Biochemist: The target is lactoylglutathione lyase from Eubacteriales: MITGIHHISLKCKTAAEYEQTKHFYTELLGLSVAREWAEGIMIDAGNALIEIFNNGEGVKSVGAIRHMAFATDNVDEIVSIVKSAGYEIFKEPQNIVIPSTPEYPARMAFCYGPLGEEIEFFQER

The starting nanobody, numbered sequentially, is: QVQLVESGGGLVQAGGSLRLSCAASGFIENVNHTGWYRQAPGKEREFVAAIFAESGDTYYADSVKGRFTISRDNAKNTVYLQMNSLKPEDTAVYYCAVKRKTVRGDTGPSAYWGQGTQVTVSS

Predicted complex (target, then binder):
Amino acid sequence: MITGIHHISLKCKTAAEYEQTKHFYTELLGLSVAREWAEGIMIDAGNALIEIFNNGEGVKSVGAIRHMAFATDNVDEIVSIVKSAGYEIFKEPQNIVIPSTPEYPARMAFCYGPLGEEIEFFQER
Amino acid sequence: QVQLVESGGGLVQAGGSLRLSCAASGFIENVNHTGWYRQAPGKEREFVAAIFAESGDTYYADSVKGRFTISRDNAKNTVYLQMNSLKPEDTAVYYCAVKRKTVRGDTGPSAYWGQGTQVTVSS
């Protein structure tokens, strides 16, 4: 029986990418290290882990998985920090309403991560 | 029993300087960063500056970059905001906050906030 998502995995091609990607998720996004070994790290994202390997061969292709979305209590703050650190915000903070029943209001933004991965910040309203 | 106390606010003329202090007492686990935030009347609270606990790296909002400097004194458990070349649009209540890392299973607060100190910049 499935009990949840355990992790999402990223692979870095170079040591510099690996160090930059670890720094982005652990420091800029404020996520704690669960465990680290010679080839990788698992980082706590709340209900799941972000796994990053240092032994990847590069980007393969864009598939059906478009982005990761991180819950935050303040989209505007995390965007300010990420932007100040030099990362591109490609959708600025904005209010949205998902037209479900009941309606689901949120505030969201998107950046590109250190590997070019699309990242959403999602604040429930 | 965590407490954050801001001090150093006041009235200053445009072009002037102020130094804010945020003194922390009590133990806080899993600190990610300490930051300064401000709220002008009728506006939402906005990020000003942050200093990160592990790296010591600093980050600034575009509106204050080059004019404000965040720093810390670990011996005094105090974080500072040096505000230079102040403008009337810097008028706000300034808050410090300690923001914690996300840890699975942690039920404590994500942040601790001070009560704020008023900064008023006159023309």
């Amino acid at each position: 029986m499935i009990t949840g998502i355990h992790h999402i995995s990223l692979k870095c091609k170079t040591a510099a990418e690996y160090e930059q990607t670890k720094h982005f998720y652990t420091e800029l996004l404020g996520l704690s290290v669960a465990r680290e070994w010679a080839e990788g790290i698992m980082i706590d994202a709340g209900n799941a882990l972000i796994e990053i390997f240092n032994n990847g061969e590069g980007v393969k292709s864009v598939g059906a998985i478009r982005h990761m979305a991180f819950a935050t209590d303040n989209v505007d703050e995390i965007v300010s920090i990420v932007k100040s650190a030099g990362y591109e915000i490609f959708k600025e903070p904005q209010n949205i309403v998902i037209p479900s029943t009941p309606e689901y209001p949120a505030r969201m933004a998107f950046c590109y991560g250190p590997l070019g991965e699309e990242i959403e910040f999602f604040q429930e309203r | 029993q965590v407490q954050l106390v801001e001090s150093g606010g006041g009235l200053v003329q445009a072009g002037g300087s102020l130094r804010l202090s945020c003194a922390a007492s009590g133990f806080i686990e899993n600190v990610n960063h300490t930051g300064w935030y401000r709220q002008a009347p009728g506006k939402e609270r906005e990020f000003v500056a942050a200093i990160f606990a592990e790296s010591g790296d600093t980050y600034y909002a575009d509106s204050v970059k080059g004019r404000f400097t965040i720093s810390r004194d670990n011996a005094k458990n105090t974080v500072y905001l040096q505000m230079n070349s102040l403008k009337p649009e810097d008028t706000a209540v300034y808050y410090c906050a300690v923001k914690r890392k996300t840890v699975r299973g942690d039920t404590g607060p994500s942040a601790y906030w001070g009560q704020g100190t008023q900064v008023t910049v006159s023309s």

Structural biologist: Every structure and binding outcome here is computed, not measured.

Biochemist: Binder H33 grazes target E77 and I81, A53 has no stable contact, and D57 sits near target E27. Where does H33R/A53S/D57N stand against the start?

Structural biologist: Ahead in predicted binding, so it becomes the incumbent. In CDR1, R33 forms a salt bridge with E77 and packs against I81; in CDR2, N57 hydrogen-bonds to E27. Adding positive charge and removing negative charge probably suits this acidic surface, though no substitution is isolated.

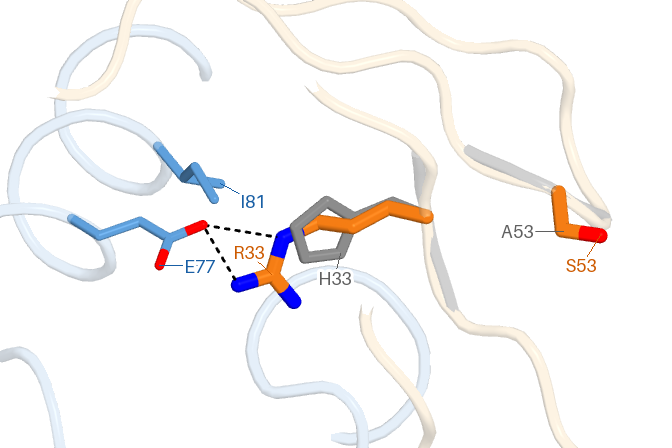
H33R/A53S near target E77 and I81, with old side chains gray, new ones orange and target residues blue. Here and below, any dashes link polar atoms that lie close in one sampled model; some don't hold up in repeat predictions, and the text doesn't count them.

Biochemist: Binder F52 rests on target E27 and I81, S55 hydrogen-bonds to E27, and Y59 covers target L28, S84 and A85. Is F52N/S55Y/Y59N stronger or weaker?

Structural biologist: Predicted to be much weaker, with no reliable pose. Small, polar asparagines probably cannot replace the aromatic packing against the target's helices.

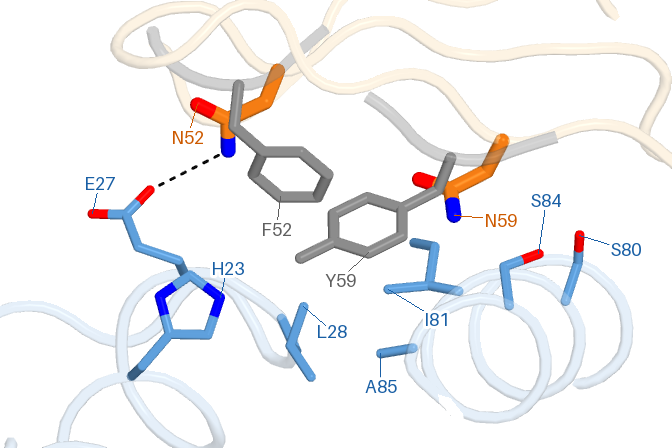
F52N/Y59N near target E27, L28, I81 and S84.

Biochemist: Binder R33 pairs with target E77, S110 skims target D73, and T102 bonds backbone to backbone with target G30 and S32 while touching L31. Will R33S/T102G/S110Q bind less tightly?

Structural biologist: Yes, far less tightly in the prediction. S33 and Q110 make no lasting contact, and G102 loses the L31 packing and S32 backbone pairing. Any of these losses could contribute.

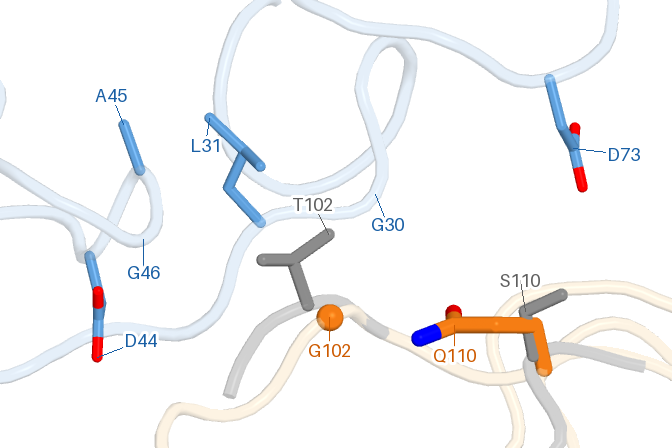
T102G/S110Q near target G30, L31 and D73.

Biochemist: Beside T102 in CDR3, V103 brushes target S32 and D44, while D106 has no steady partner. If we make T102V/V103R/D106S, do we lose affinity?

Structural biologist: No, predicted affinity is about the same, and the incumbent stays. V102 keeps the backbone bonds and packs against target L31 and A45, while R103 leans on S32. Valine's branched shape probably stands in for threonine's.

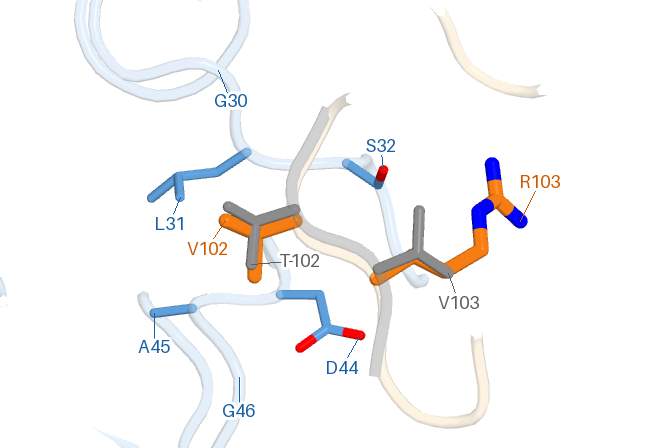
T102V/V103R near target L31, S32 and A45.

Biochemist: Binder S55 bonds to target E27, Y59 lies over target S84, and R104 hydrogen-bonds to target D44 and G46. Tell me whether S55E/Y59K/R104E affects binding.

Structural biologist: It seems to: modelled binding weakens greatly, and no pose is trustworthy. The glutamates may be repelled by E27 and D44, and the tyrosine ring is gone too.

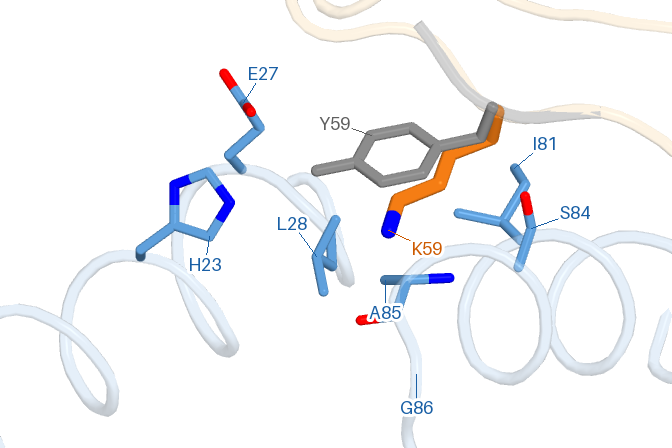
Y59K laid onto the earlier pose, near target L28, S84 and A85.

Biochemist: Binder K99 salt-bridges target E77, T102 holds the target's G30–S32 loop, and S110 grazes target D73. Is K99F/T102N/S110V beneficial, detrimental or neutral?

Structural biologist: Detrimental, by prediction. Uncharged F99 hardly reaches E77, and N102 gives up target L31 and the S32 backbone pairing. Either loss could explain it.

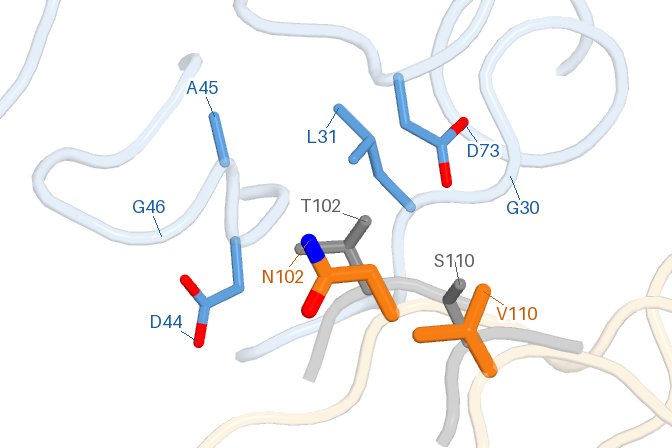
T102N/S110V near target G30, L31 and D73.

Biochemist: Binder I28 and G105 lack stable contacts, and S110 only brushes target D73. Where does I28V/G105N/S110N stand against the incumbent?

Structural biologist: Ahead in computed binding, so this mutant is the new incumbent. V28 and N105 still lack partners and N110 still just brushes D73, so the contacts don't explain the gain.

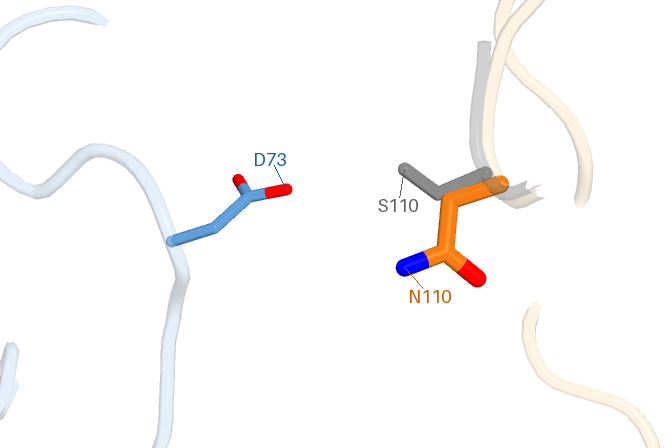
S110N near target D73.

Biochemist: Binder R33 engages target E77 and I81, S53 has no partner, and T102 now touches target A45 as well as L31. Stronger or weaker for R33H/S53A/T102V?

Structural biologist: Weaker, as modelled. H33 offers E77 a hydrogen bond instead of a salt bridge and loses the I81 packing. Since V102 keeps its contacts and A53 has none, losing arginine is the likeliest cause.

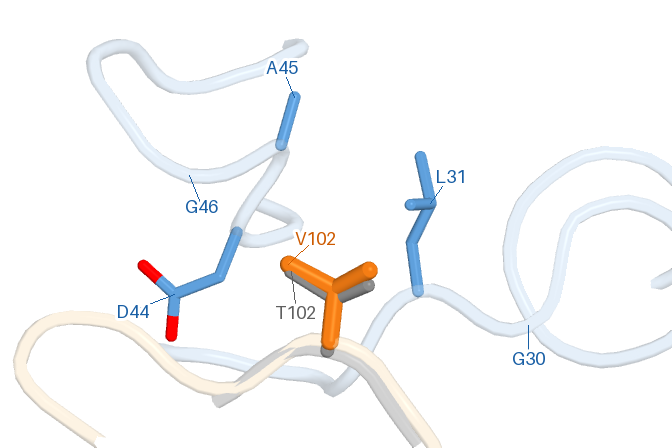
T102V near target G30, L31 and A45.

Biochemist: Binder Y59 covers target L28, S84 and A85, while K101 and V103 skim the target around S32. Will Y59H/K101N/V103D bind less tightly?

Structural biologist: Yes, a large drop is predicted. H59 hydrogen-bonds to S84 but leaves L28, N101 packs against target G30 and S32, and D103 approaches target D44. Lost hydrophobic contact and charge repulsion plausibly outweigh the additions.

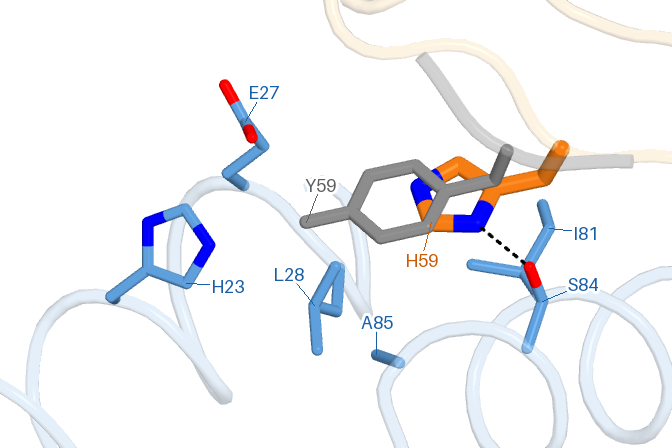
Y59H near target L28, S84 and A85.

Biochemist: Binder N32 bonds to target E27's backbone, Y59 touches target L28, and R104's backbone bonds to target D44. Does N32T/Y59E/R104K cost affinity?

Structural biologist: Yes, expected affinity falls steeply, leaving no dependable pose. Glutamate may fit poorly on the partly hydrophobic patch that tyrosine covers.

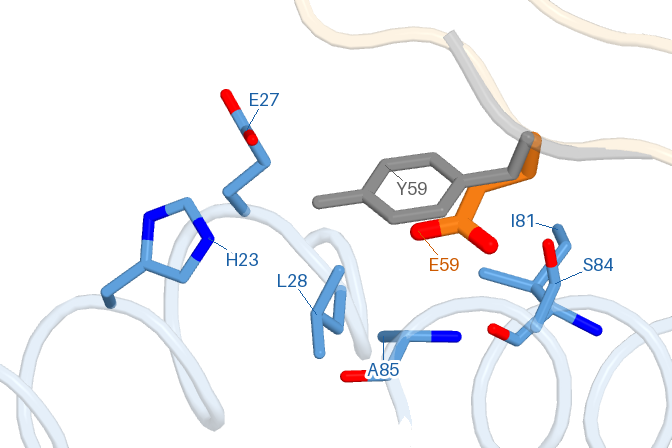
Y59E laid onto the earlier pose, near target E27, L28 and A85.

Biochemist: Binder N32, R33 and Y59 contact target E27, E77 and L28, respectively. Does N32D/R33F/Y59V affect binding?

Structural biologist: Apparently: predicted binding weakens sharply. D32 loses the hydrogen bond, F33 packs against E77 without a salt bridge, and V59 touches target I81 and S84 but not L28. The remaining packing seems unable to compensate.

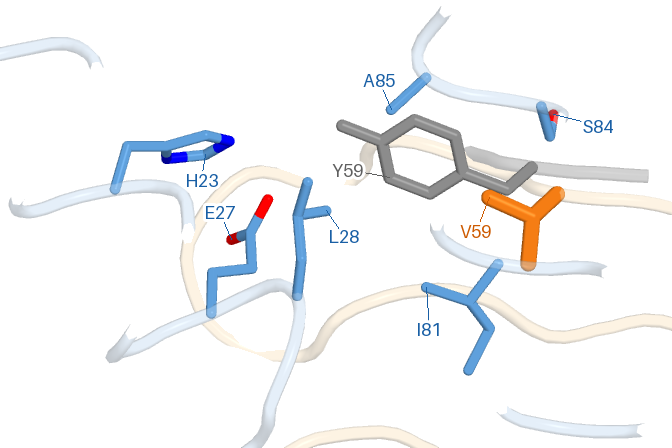
Y59V near target L28, I81 and S84.

Biochemist: Binder F52 and Y59 lie against the target's helices, and R104 bonds to target D44. Which label fits F52E/Y59W/R104N: beneficial, detrimental or neutral?

Structural biologist: Strongly detrimental in the prediction, with no convincing pose to inspect. E52 might repel target E27, and tryptophan might be too bulky.

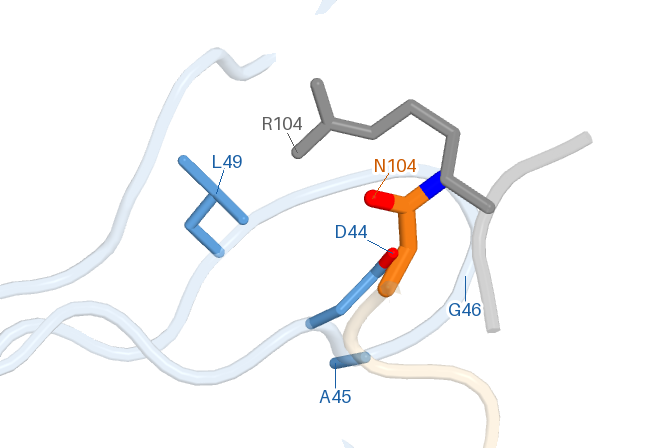
R104N laid onto the earlier pose, near target D44, A45 and G46.

Biochemist: Binder T102 touches target L31 and A45, V103 grazes target S32 and D44, and R104 bonds to D44. Where does T102N/V103I/R104W stand?

Structural biologist: Behind the incumbent in predicted binding. W104 adds contacts along target D44, A45 and G46, but N102 loses its packing and the S32 backbone pairing, which may matter more.

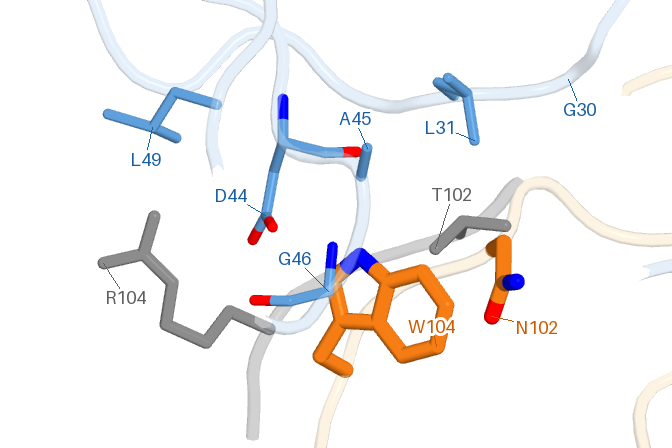
T102N/R104W near target L31, D44, A45 and G46.

Biochemist: Binder F52 and N57 meet target E27, and Y59 reaches target L28 and A85. Is F52R/N57D/Y59F stronger or weaker?

Structural biologist: Far weaker, as computed. R52 bonds to E27's backbone without the old packing, D57 loses contact, and F59 sits on target I81 and S84, off L28 and A85. CDR2 probably seats less well.

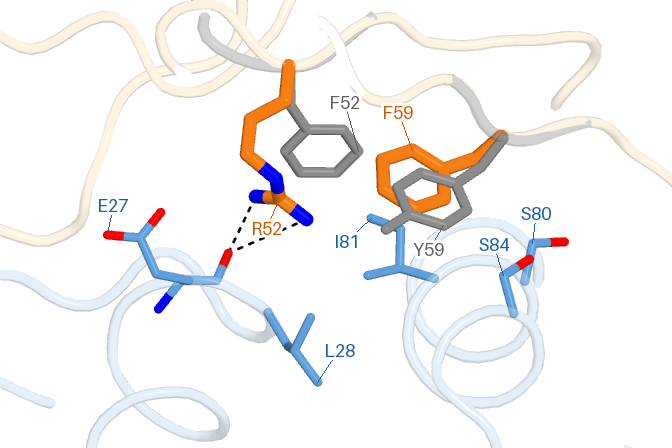
F52R/Y59F near target E27, I81 and S84, with the old binder laid onto the new pose.

Biochemist: Binder R33 and K99 salt-bridge target E77, and N57 bonds to target E27. Will R33N/N57Q/K99H hold the target less tightly?

Structural biologist: Yes, much less tightly in the model. The new side chains scarcely reach the target, and binder Y37 loses its hydrogen bond to E77. Stripping that carboxylate of positive partners is a likely cause.

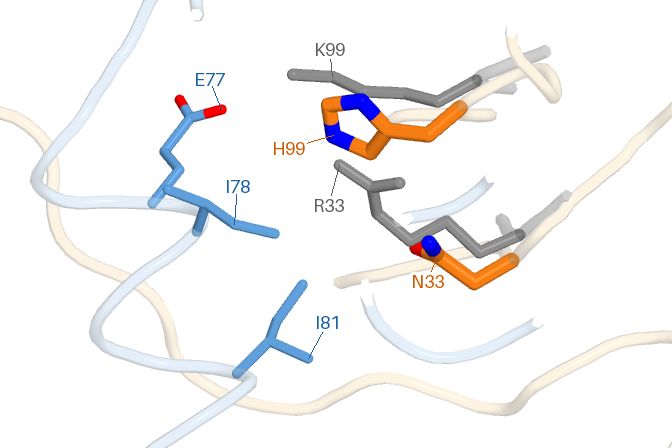
R33N/K99H near target E77, I78 and I81.

Biochemist: Binder K101 skims target G30 and S32, T102 touches target L31 and A45, and R104 bonds to target D44. Do we lose affinity with K101N/T102V/R104L?

Structural biologist: Yes, predicted affinity falls a long way. The backbone bonds survive and N101 packs against G30, though V102 misses A45 and binder N32 leaves G30. These small changes don't explain so large a drop.

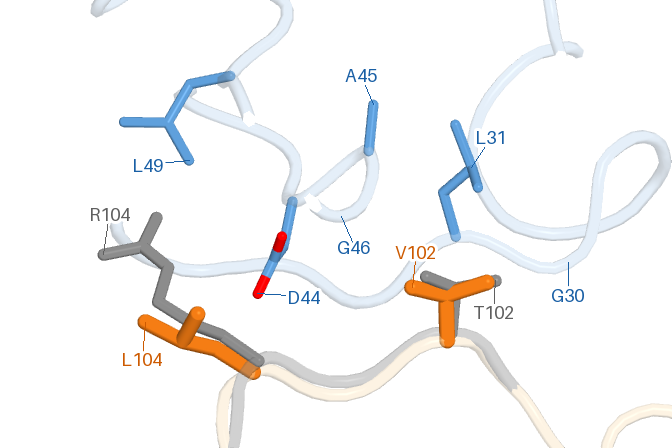
T102V/R104L near target L31, D44 and A45.

Biochemist: Binder K99 pairs with target E77, T102 with the target's G30–S32 loop, and R104 with target D44. Tell me whether K99R/T102D/R104Y affects binding.

Structural biologist: It seems to: computed binding is far weaker. R99 bridges target D73 and E77, but D102 loses its packing and the S32 backbone pairing, and Y104 trades the D44 bond for contact with target G46. A carboxylate probably suits the nonpolar site at binder position 102 poorly.

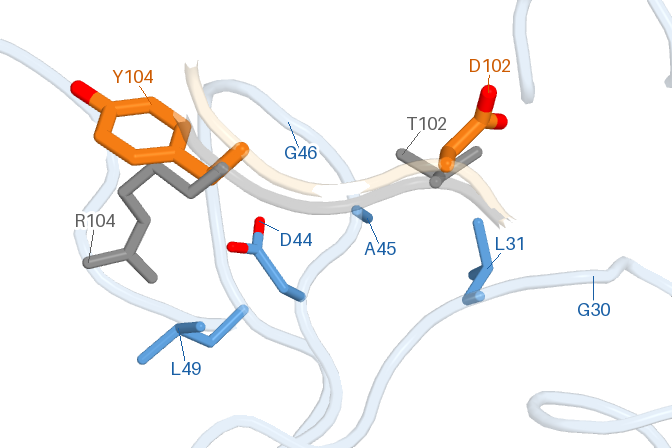
T102D/R104Y near target L31, D44 and G46.

Biochemist: Which design is best overall?

Structural biologist: The incumbent, carrying I28V/H33R/A53S/D57N/G105N/S110N, has a confidently modelled interface and is predicted to bind better than the start: QVQLVESGGGLVQAGGSLRLSCAASGFVENVNRTGWYRQAPGKEREFVAAIFSESGNTYYADSVKGRFTISRDNAKNTVYLQMNSLKPEDTAVYYCAVKRKTVRNDTGPNAYWGQGTQVTVSS

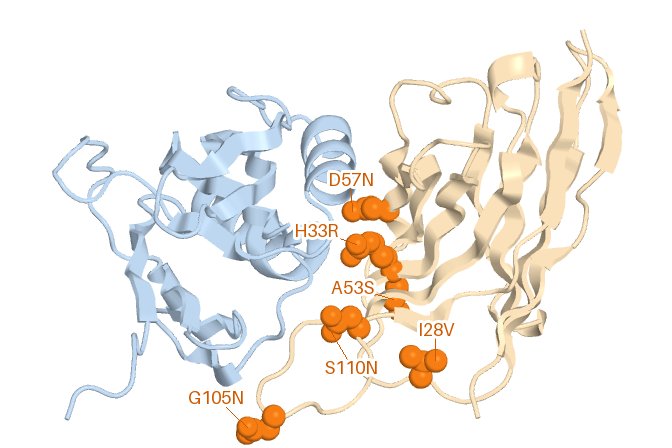
The final complex, with the target pale blue, the binder pale orange and side chains that differ from the start as orange spheres.

Biochemist: What does this target want from a binder?

Structural biologist: The predictions favor positive side chains at binder positions 33 and 99 around target E77, supported by framework Y37 and F47. They favor neutral hydrogen-bonding groups, as in binder N32, S55 and N57, around target E27, and aromatic F52 and Y59 against the target's helices. Every mutant replacing Y59 fares far worse, though always alongside other substitutions.

In CDR3, they favor a small branched residue at 102, threonine or possibly valine, that packs against target L31 while its backbone pairs with G30 and S32. They also favor keeping binder R104 by target D44, although its role is never isolated. They disfavor acidic residues near target E27 or D44, losing the CDR2 aromatic packing, and giving up salt bridges to target E77.